Fitting a nanobody to the toxin RelE

How can a binder grip a surface where acidic, basic and oily side chains lie close together? Covering such a patch displaces water, which helps nonpolar groups but is costly for charges left without a partner. The bacterial addiction module toxin RelE poses this problem across its helices and strands. The structures and effects described here come from a prediction model, and real binding may differ.

Target sequence: MYEIEFTPDSIKDLRWFTKRDRKQIMAALESRLSHEPTVETRNRKRLRPNRLAEWELRWGGFRIFFDVKEEDRLINIIAVGYKEGSRLFIRGKEYEL

Starting nanobody: QVQLVESGGGVVQPGRSLRLSCAASGFLLNSLRTGWYRQAPGKQRELVASIDPLGDNINYADSVKGRFTISRDNSKNTMYLQMNSLKPEDTAVYYCAKSRGVANPNKRSYWGQGTQVTVSS

In silico complex, binder last:
């Protein structure tokens, strides 16, 4: 089972969501990332090289960006955003990967 | 240089209160789920209370519900356990931890050294 840690920025990202949305996001992280976090699925993809993160988890309109430190069995949540159509927002600002 | 240091343990009579503190360094307590665990002689280490990164979800063991309160002061990077109405069965070494308790009980980067709480008449 992998441990899930949050960067300070990802905690700030989460504060932009309602408590209801945060509950959904946290449940998705625990259910989807605690086991086999680096197995690609239709909702969990390795990203092409970029400045944000190695992996993306999709959950409804939410997008969770994370790195995996296999030697520590640790998932590091880098950012949490929301999609509106094809546009990604993190803390209300549009973000380009 | 991750470190967790528990304090506030002691010997008290049944029905009294104690407040435990856990000072963290090398990481932020609000970066993951953290909590208090305890281990009585001859028993397995058990979860007492845990709190998620945003404080939205707090869990207590059934044996302590209504008597113990976990809290966290992020500005001091310190977690607390307020223990009221103490019973002899609460006697244990109390640990703070950065993990959910089952993964690696011997990994020092996840656990403090512990503080003894003894409840006896």
């Amino acid at each position: 089972m992998y441990e899930i840690e949050f960067t300070p920025d990802s905690i700030k990202d989460l504060r932009w969501f309602t408590k209801r949305d945060r509950k959904q996001i946290m449940a998705a992280l625990e259910s989807r990332l605690s086991h086999e976090p680096t197995v690609e699925t239709r909702n969990r993809k390795r990203l092409r090289p970029n400045r944000l993160a190695e992996w993306e988890l999709r959950w409804g309109g939410f997008r969770i960006f994370f790195d995996v430190k296999e030697e520590d069995r640790l998932i590091n949540i880098i950012a949490v955003g929301y999609k509106e159509g094809s546009r990604l927002f993190i803390r209300g600002k549009e973000y380009e990967l | 240089q991750v470190q967790l240091v528990e304090s506030g343990g002691g010997v008290v009579q049944p029905g009294r209160s104690l407040r435990l503190s856990c000072a963290a360094s090398g990481f932020l307590l609000n970066s993951l789920r953290t909590g208090w665990y305890r281990q009585a002689p001859g028993k397995q280490r058990e979860l007492v209370a845990s709190i998620d990164p945003l404080g939205d979800n707090i869990n207590y063991a059934d044996s302590v519900k209504g008597r113990f309160t976990i809290s966290r002061d992020n500005s001091k990077n310190t977690m607390y356990l307020q223990m009221n109405s103490l019973k002899p069965e609460d006697t244990a070494v109390y640990y703070c931890a950065k993990s959910r308790g089952v993964a690696n009980p011997n990994k020092r980067s996840y656990w403090g050294q512990g503080t003894q709480v003894t409840v006896s008449s």

Numbering is sequential along each chain, with no antibody scheme. The nanobody's three binding loops are CDR1, CDR2 and CDR3. Each step makes one substitution in the best design so far and is compared with that design.

1. What follows from D to Q at position 56, where the CDR2 aspartate rests against target K19 and forms a salt bridge with R22? The substitution is predicted to weaken binding, so D56 stays. The model cannot place the variant reliably, but a neutral amide probably makes a poorer partner for this basic patch.

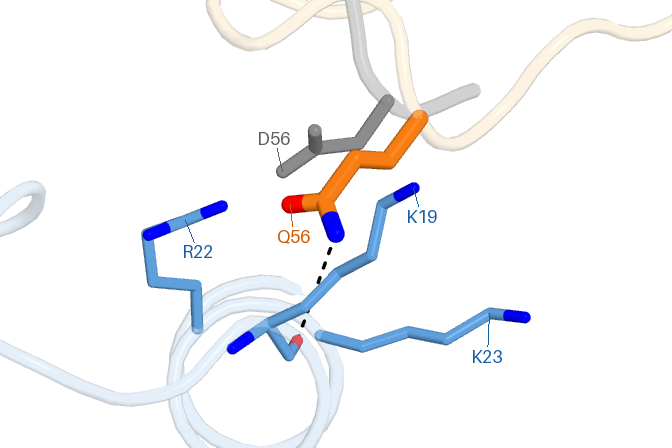
D to Q at position 56, with the old side chain gray, the new one orange and target K19, R22 and K23 blue. Dashes in these pictures mark polar contacts in a single prediction; the description keeps to bonds found in a majority of the models.

2. Does N to S at position 106 matter, given that this CDR3 asparagine has no consistent target contact? Expected affinity hardly moves, and N106 remains. Serine finds no steady partner either, which may explain why the two small polar residues fare alike.

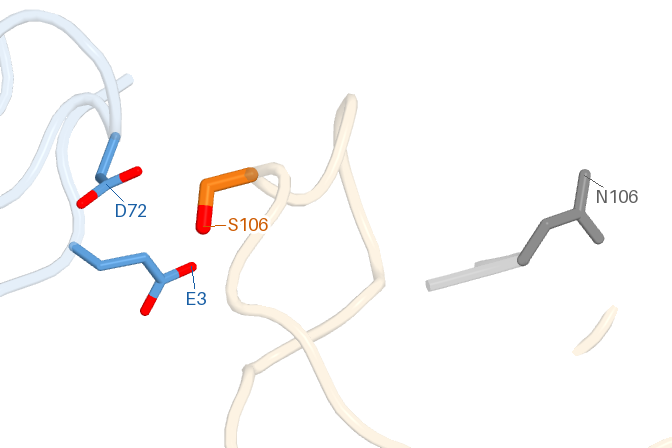
N to S at position 106 with target E3 and D72, the old binder overlaid on the new pose.

3. How about R to L at position 33, a CDR1 residue that also lacks steady contact with RelE? This variant is far less likely to bind, by the model, and is set aside. No dependable pose emerges, and direct contacts do not explain the loss. Arginine might support the loop's shape.

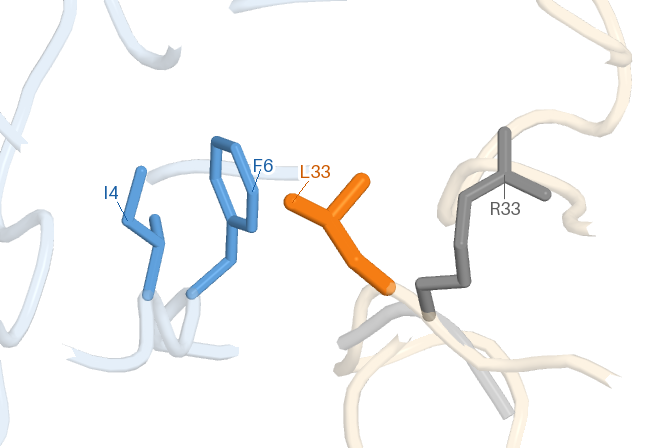
R to L at position 33, shown with target I4 and F6.

4. What does R to K at position 100 do, where the CDR3 arginine only grazes target E3? Predicted binding is about the same, so R100 stays. Lysine lies against E3 and forms a salt bridge with target E30, while binder K98 loses its bridge to target E5. The gain and loss may cancel.

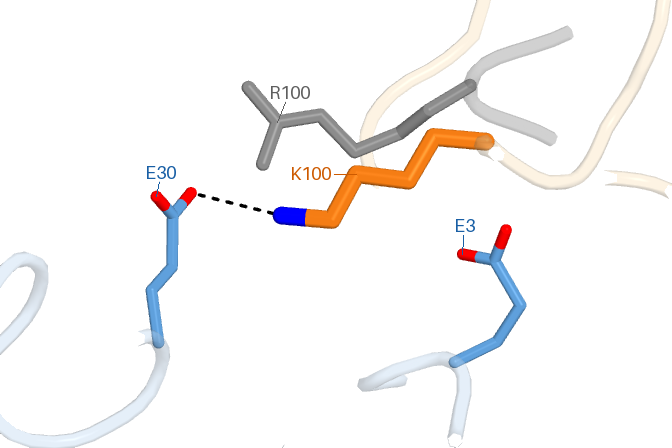
R to K at position 100, shown with target E3 and E30.

5. And R to L at position 100, which removes the charge from that light contact with target E3? The model expects little change in affinity, and arginine is retained. Leucine also just brushes E3, suggesting that the charge contributes little in this design.

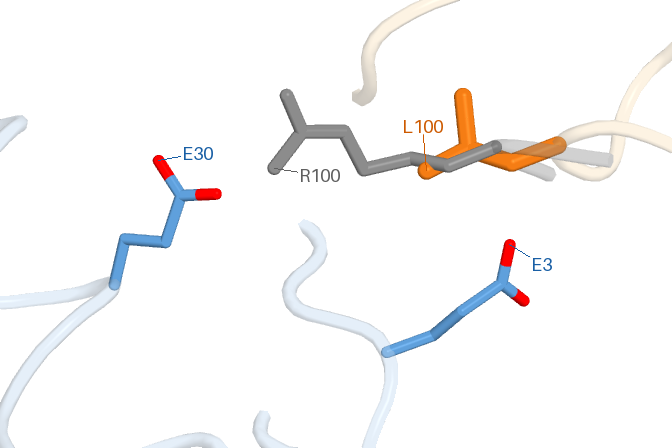
R to L at position 100, shown with target E3 and E30.

6. How does N to F at position 30 fare, where the CDR1 asparagine just reaches target I11? It is expected to reduce affinity and is not kept. The variant's placement is uncertain. Although isoleucine is an oily neighbor, the large ring may not fit beside it.

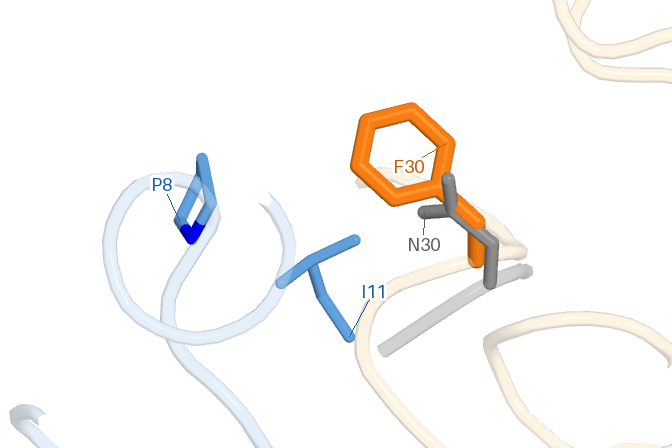
N to F at position 30, shown with target P8 and I11.

7. What happens with S to W at position 31, whose CDR1 backbone forms a hydrogen bond with the backbone of target F6? Binding is predicted to weaken sharply, so S31 stays. The model settles on no convincing pose. Backbone pairing requires a close approach, which bulky tryptophan probably obstructs.

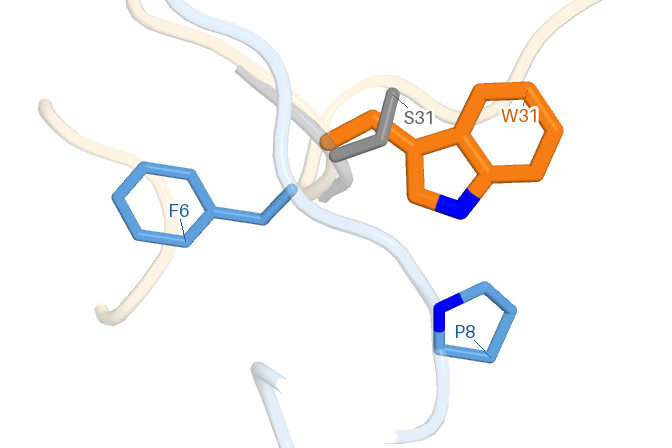
S to W at position 31, shown with target F6 and P8.

8. What comes of K to E at position 98, reversing a CDR3 charge that pairs with target E5? The variant is about as likely to bind, by the model, and K98 remains. Glutamate has no steady contact, and binder P53 loses touch with target M26. Possibly in compensation, binder L54 gains contact with target I11 and a backbone hydrogen bond to R15, while binder R100 meets target L74.

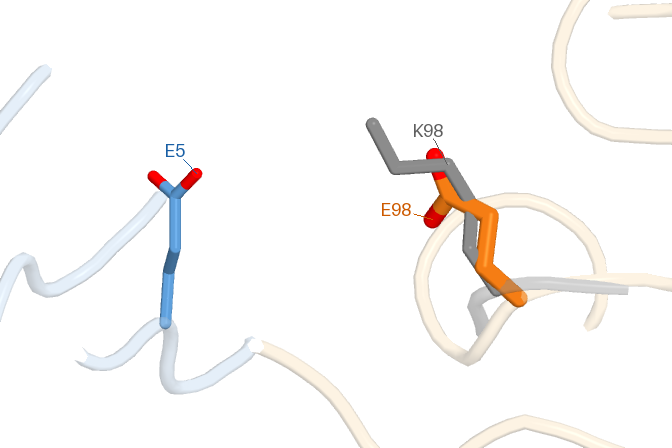
K to E at position 98, shown with target E5.

9. Does S to K at position 99 change anything, where the CDR3 serine skims target E3? Predicted affinity stays roughly level, and the substitution is dropped. Lysine also makes only glancing contact with E3, so nearby opposite charges need not form a salt bridge.

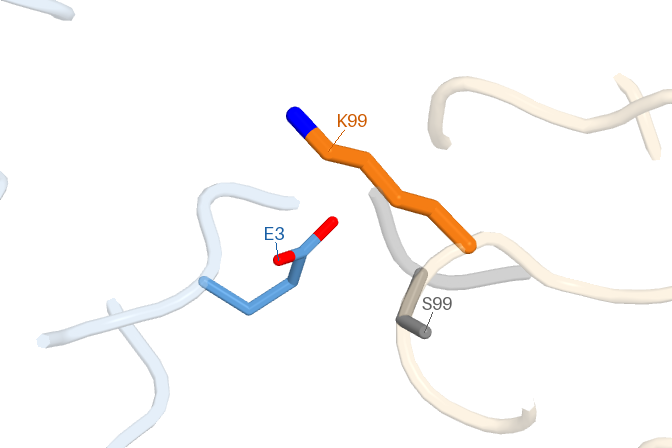
S to K at position 99, shown with target E3.

10. What about L to R at position 54, where the CDR2 leucine nestles against target L14, R15 and R22? This is expected to reduce affinity greatly, and L54 stays. With no reliable pose, the likely explanation is that arginine spoils a snug nonpolar fit and brings positive charge beside two target arginines.

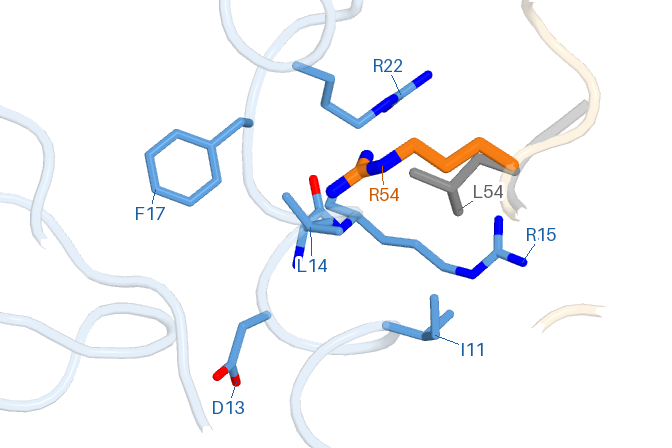
L to R at position 54, overlaid on the earlier design's pose, with target residues including L14, R15 and R22.

11. How does P to L at position 53 play out, where the CDR2 proline sits against target F6 and M26? The model predicts severely diminished binding, so P53 remains. The variant cannot be positioned with confidence. Both residues are nonpolar, which suggests that proline's compact shape or backbone restraint is what matters.

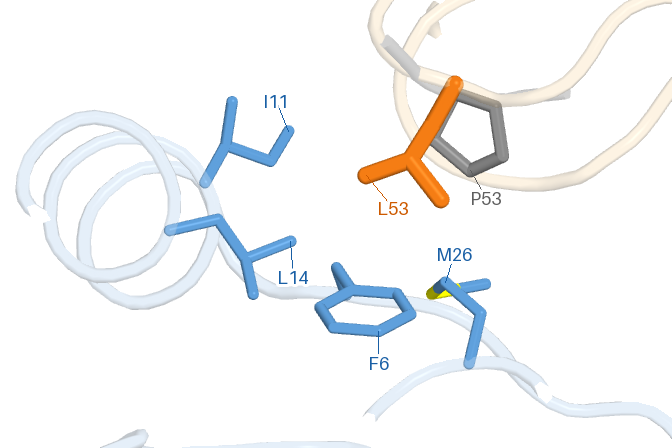
P to L at position 53, shown with target F6, I11, L14 and M26.

12. What does D to E at position 56 bring, lengthening the acid that touches target K19 and pairs with R22? It is predicted to strengthen binding, and E56 enters the best design so far. Glutamate keeps the R22 salt bridge but gives up the K19 contact. Together with step 1, this suggests that negative charge matters and that extra reach eases the pairing.

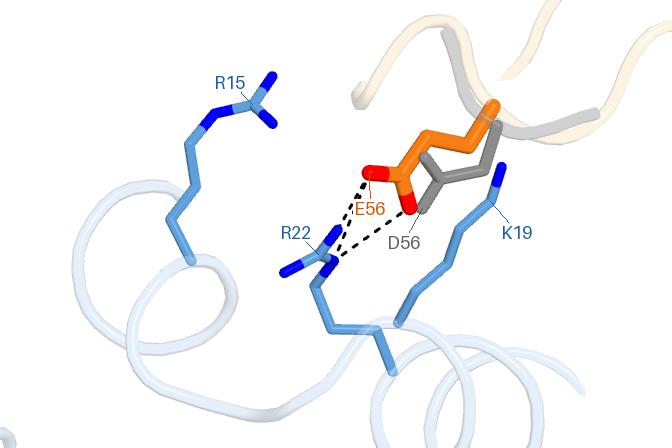
D to E at position 56, shown with target R15, K19 and R22.

13. What of L to S at position 54, where leucine now contacts target I11, L14, R15 and R22, and its backbone hydrogen-bonds to R15? By the model, binding becomes much less likely, and leucine is retained. No trustworthy pose results. Small, polar serine probably leaves the space unfilled, so both replacements tried here point to a need for nonpolar bulk.

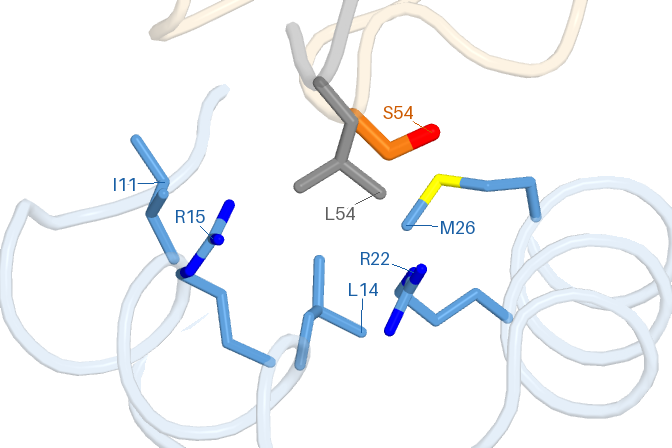
L to S at position 54, shown with target I11, L14, R15, R22 and M26.

14. Does L to I at position 32 make a difference, where the CDR1 leucine leans on target E5? The substitution is expected to enhance affinity and is carried forward with E56. Isoleucine keeps that contact and adds target I4. Branching closer to the backbone apparently suits this strand better.

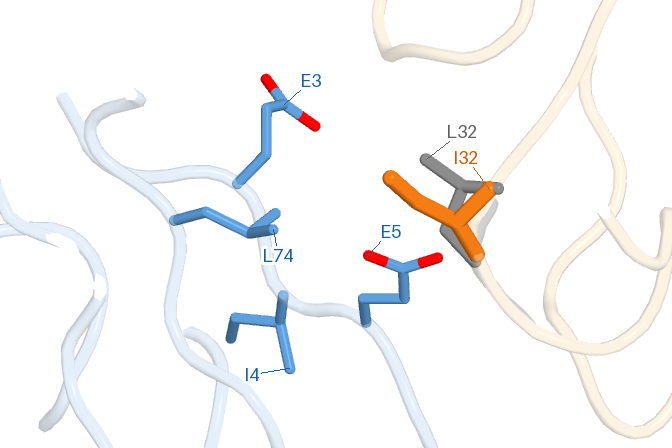
L to I at position 32, shown with target E3, I4, E5 and L74.

15. What results from R to W at position 108, a CDR3 residue with no lasting target contact? Predicted binding weakens, so R108 stays. Tryptophan makes no steady contact either, but the pose shifts. Binder K98 gains a salt bridge to target E3, while binder R100 pairs backbones with target I4 and binder V102 touches it. Lost are the I32 contact with target E5, the L54 hydrogen bond to target R15 and the R100 bridge to target E3. The harm therefore seems indirect.

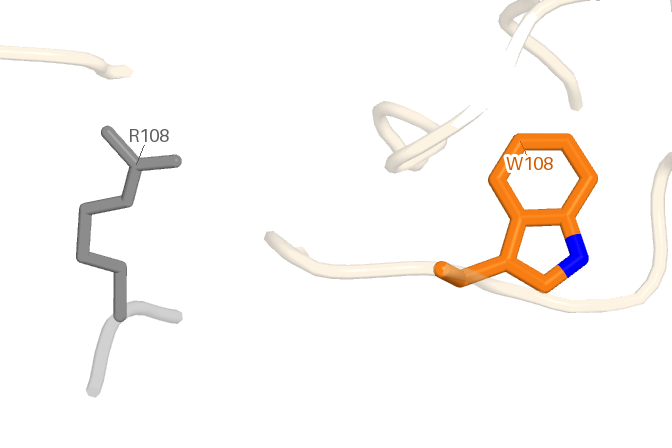
R to W at position 108, the old binder overlaid on the new pose, with no target residue near enough to draw.

16. How does S to G at position 31 fare, removing the side chain where the backbone pairs with target F6? It is predicted to diminish binding, and serine stays. The backbone hydrogen bond survives, though binder R100 loses contact with target M1. Glycine may loosen the loop where tryptophan probably crowds it.

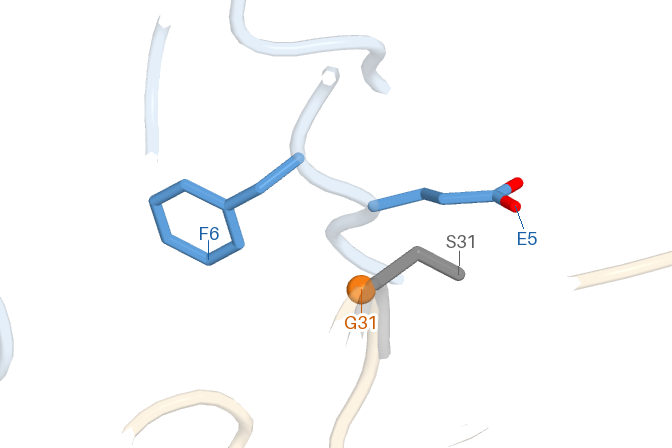
S to G at position 31, shown with target E5 and F6.

17. And S to G at position 99, where serine now rests against target E3? This is predicted to boost binding, so G99 joins the best design so far. Glycine only grazes E3, binder S31 gains a hydrogen bond to target E5, and binder R100 loses a salt bridge to target E30. Since lysine here changes little, glycine's backbone freedom may matter more than its size.

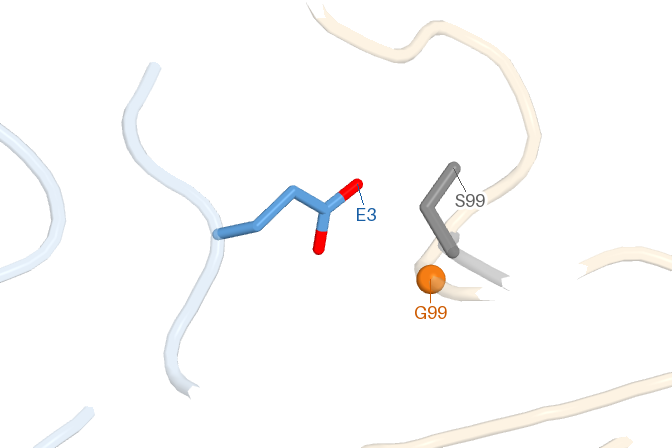
S to G at position 99, shown with target E3.

The best design overall carries I32, E56 and G99. It is far more likely to bind than the start, by the model, although confidence in its interface is only moderate.

Final sequence: QVQLVESGGGVVQPGRSLRLSCAASGFLLNSIRTGWYRQAPGKQRELVASIDPLGENINYADSVKGRFTISRDNSKNTMYLQMNSLKPEDTAVYYCAKGRGVANPNKRSYWGQGTQVTVSS

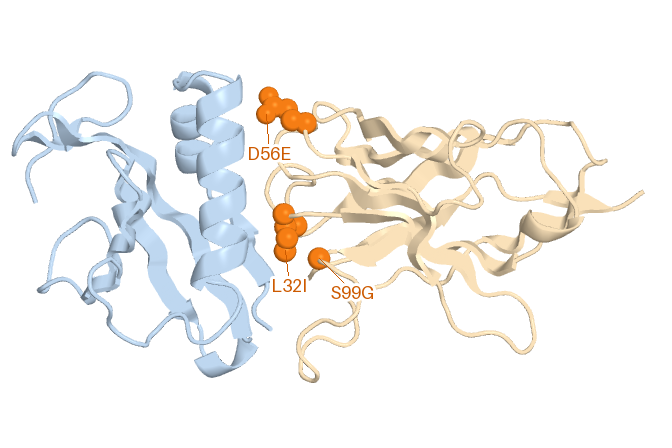
The final complex, with RelE pale blue, the nanobody pale orange and side chains that differ from the start as orange spheres.

What, then, does RelE want from a binder? At its helices, the predictions favor compact P53 against target F6 and M26, and nonpolar L54 among target I11, L14, R15, R22 and M26. They also favor a long acid, E56, which in the final model bridges target R15 and R22 and touches K19. Along the strand, they favor small, polar S31 bonded to target E5 and F6, and branched I32 against target I4 and E5.

In CDR3, flexible G99 is preferred. This loop reaches target M1 through E3, E5, E71 and D72 in the final model, yet the starting design tolerates the substitutions tried at binder positions 98, 100 and 106. The predictions argue against large aromatics at 30, 31 or 108, glycine at 31, leucine at 33 or 53, a basic or small polar residue at 54, and a neutral amide at 56.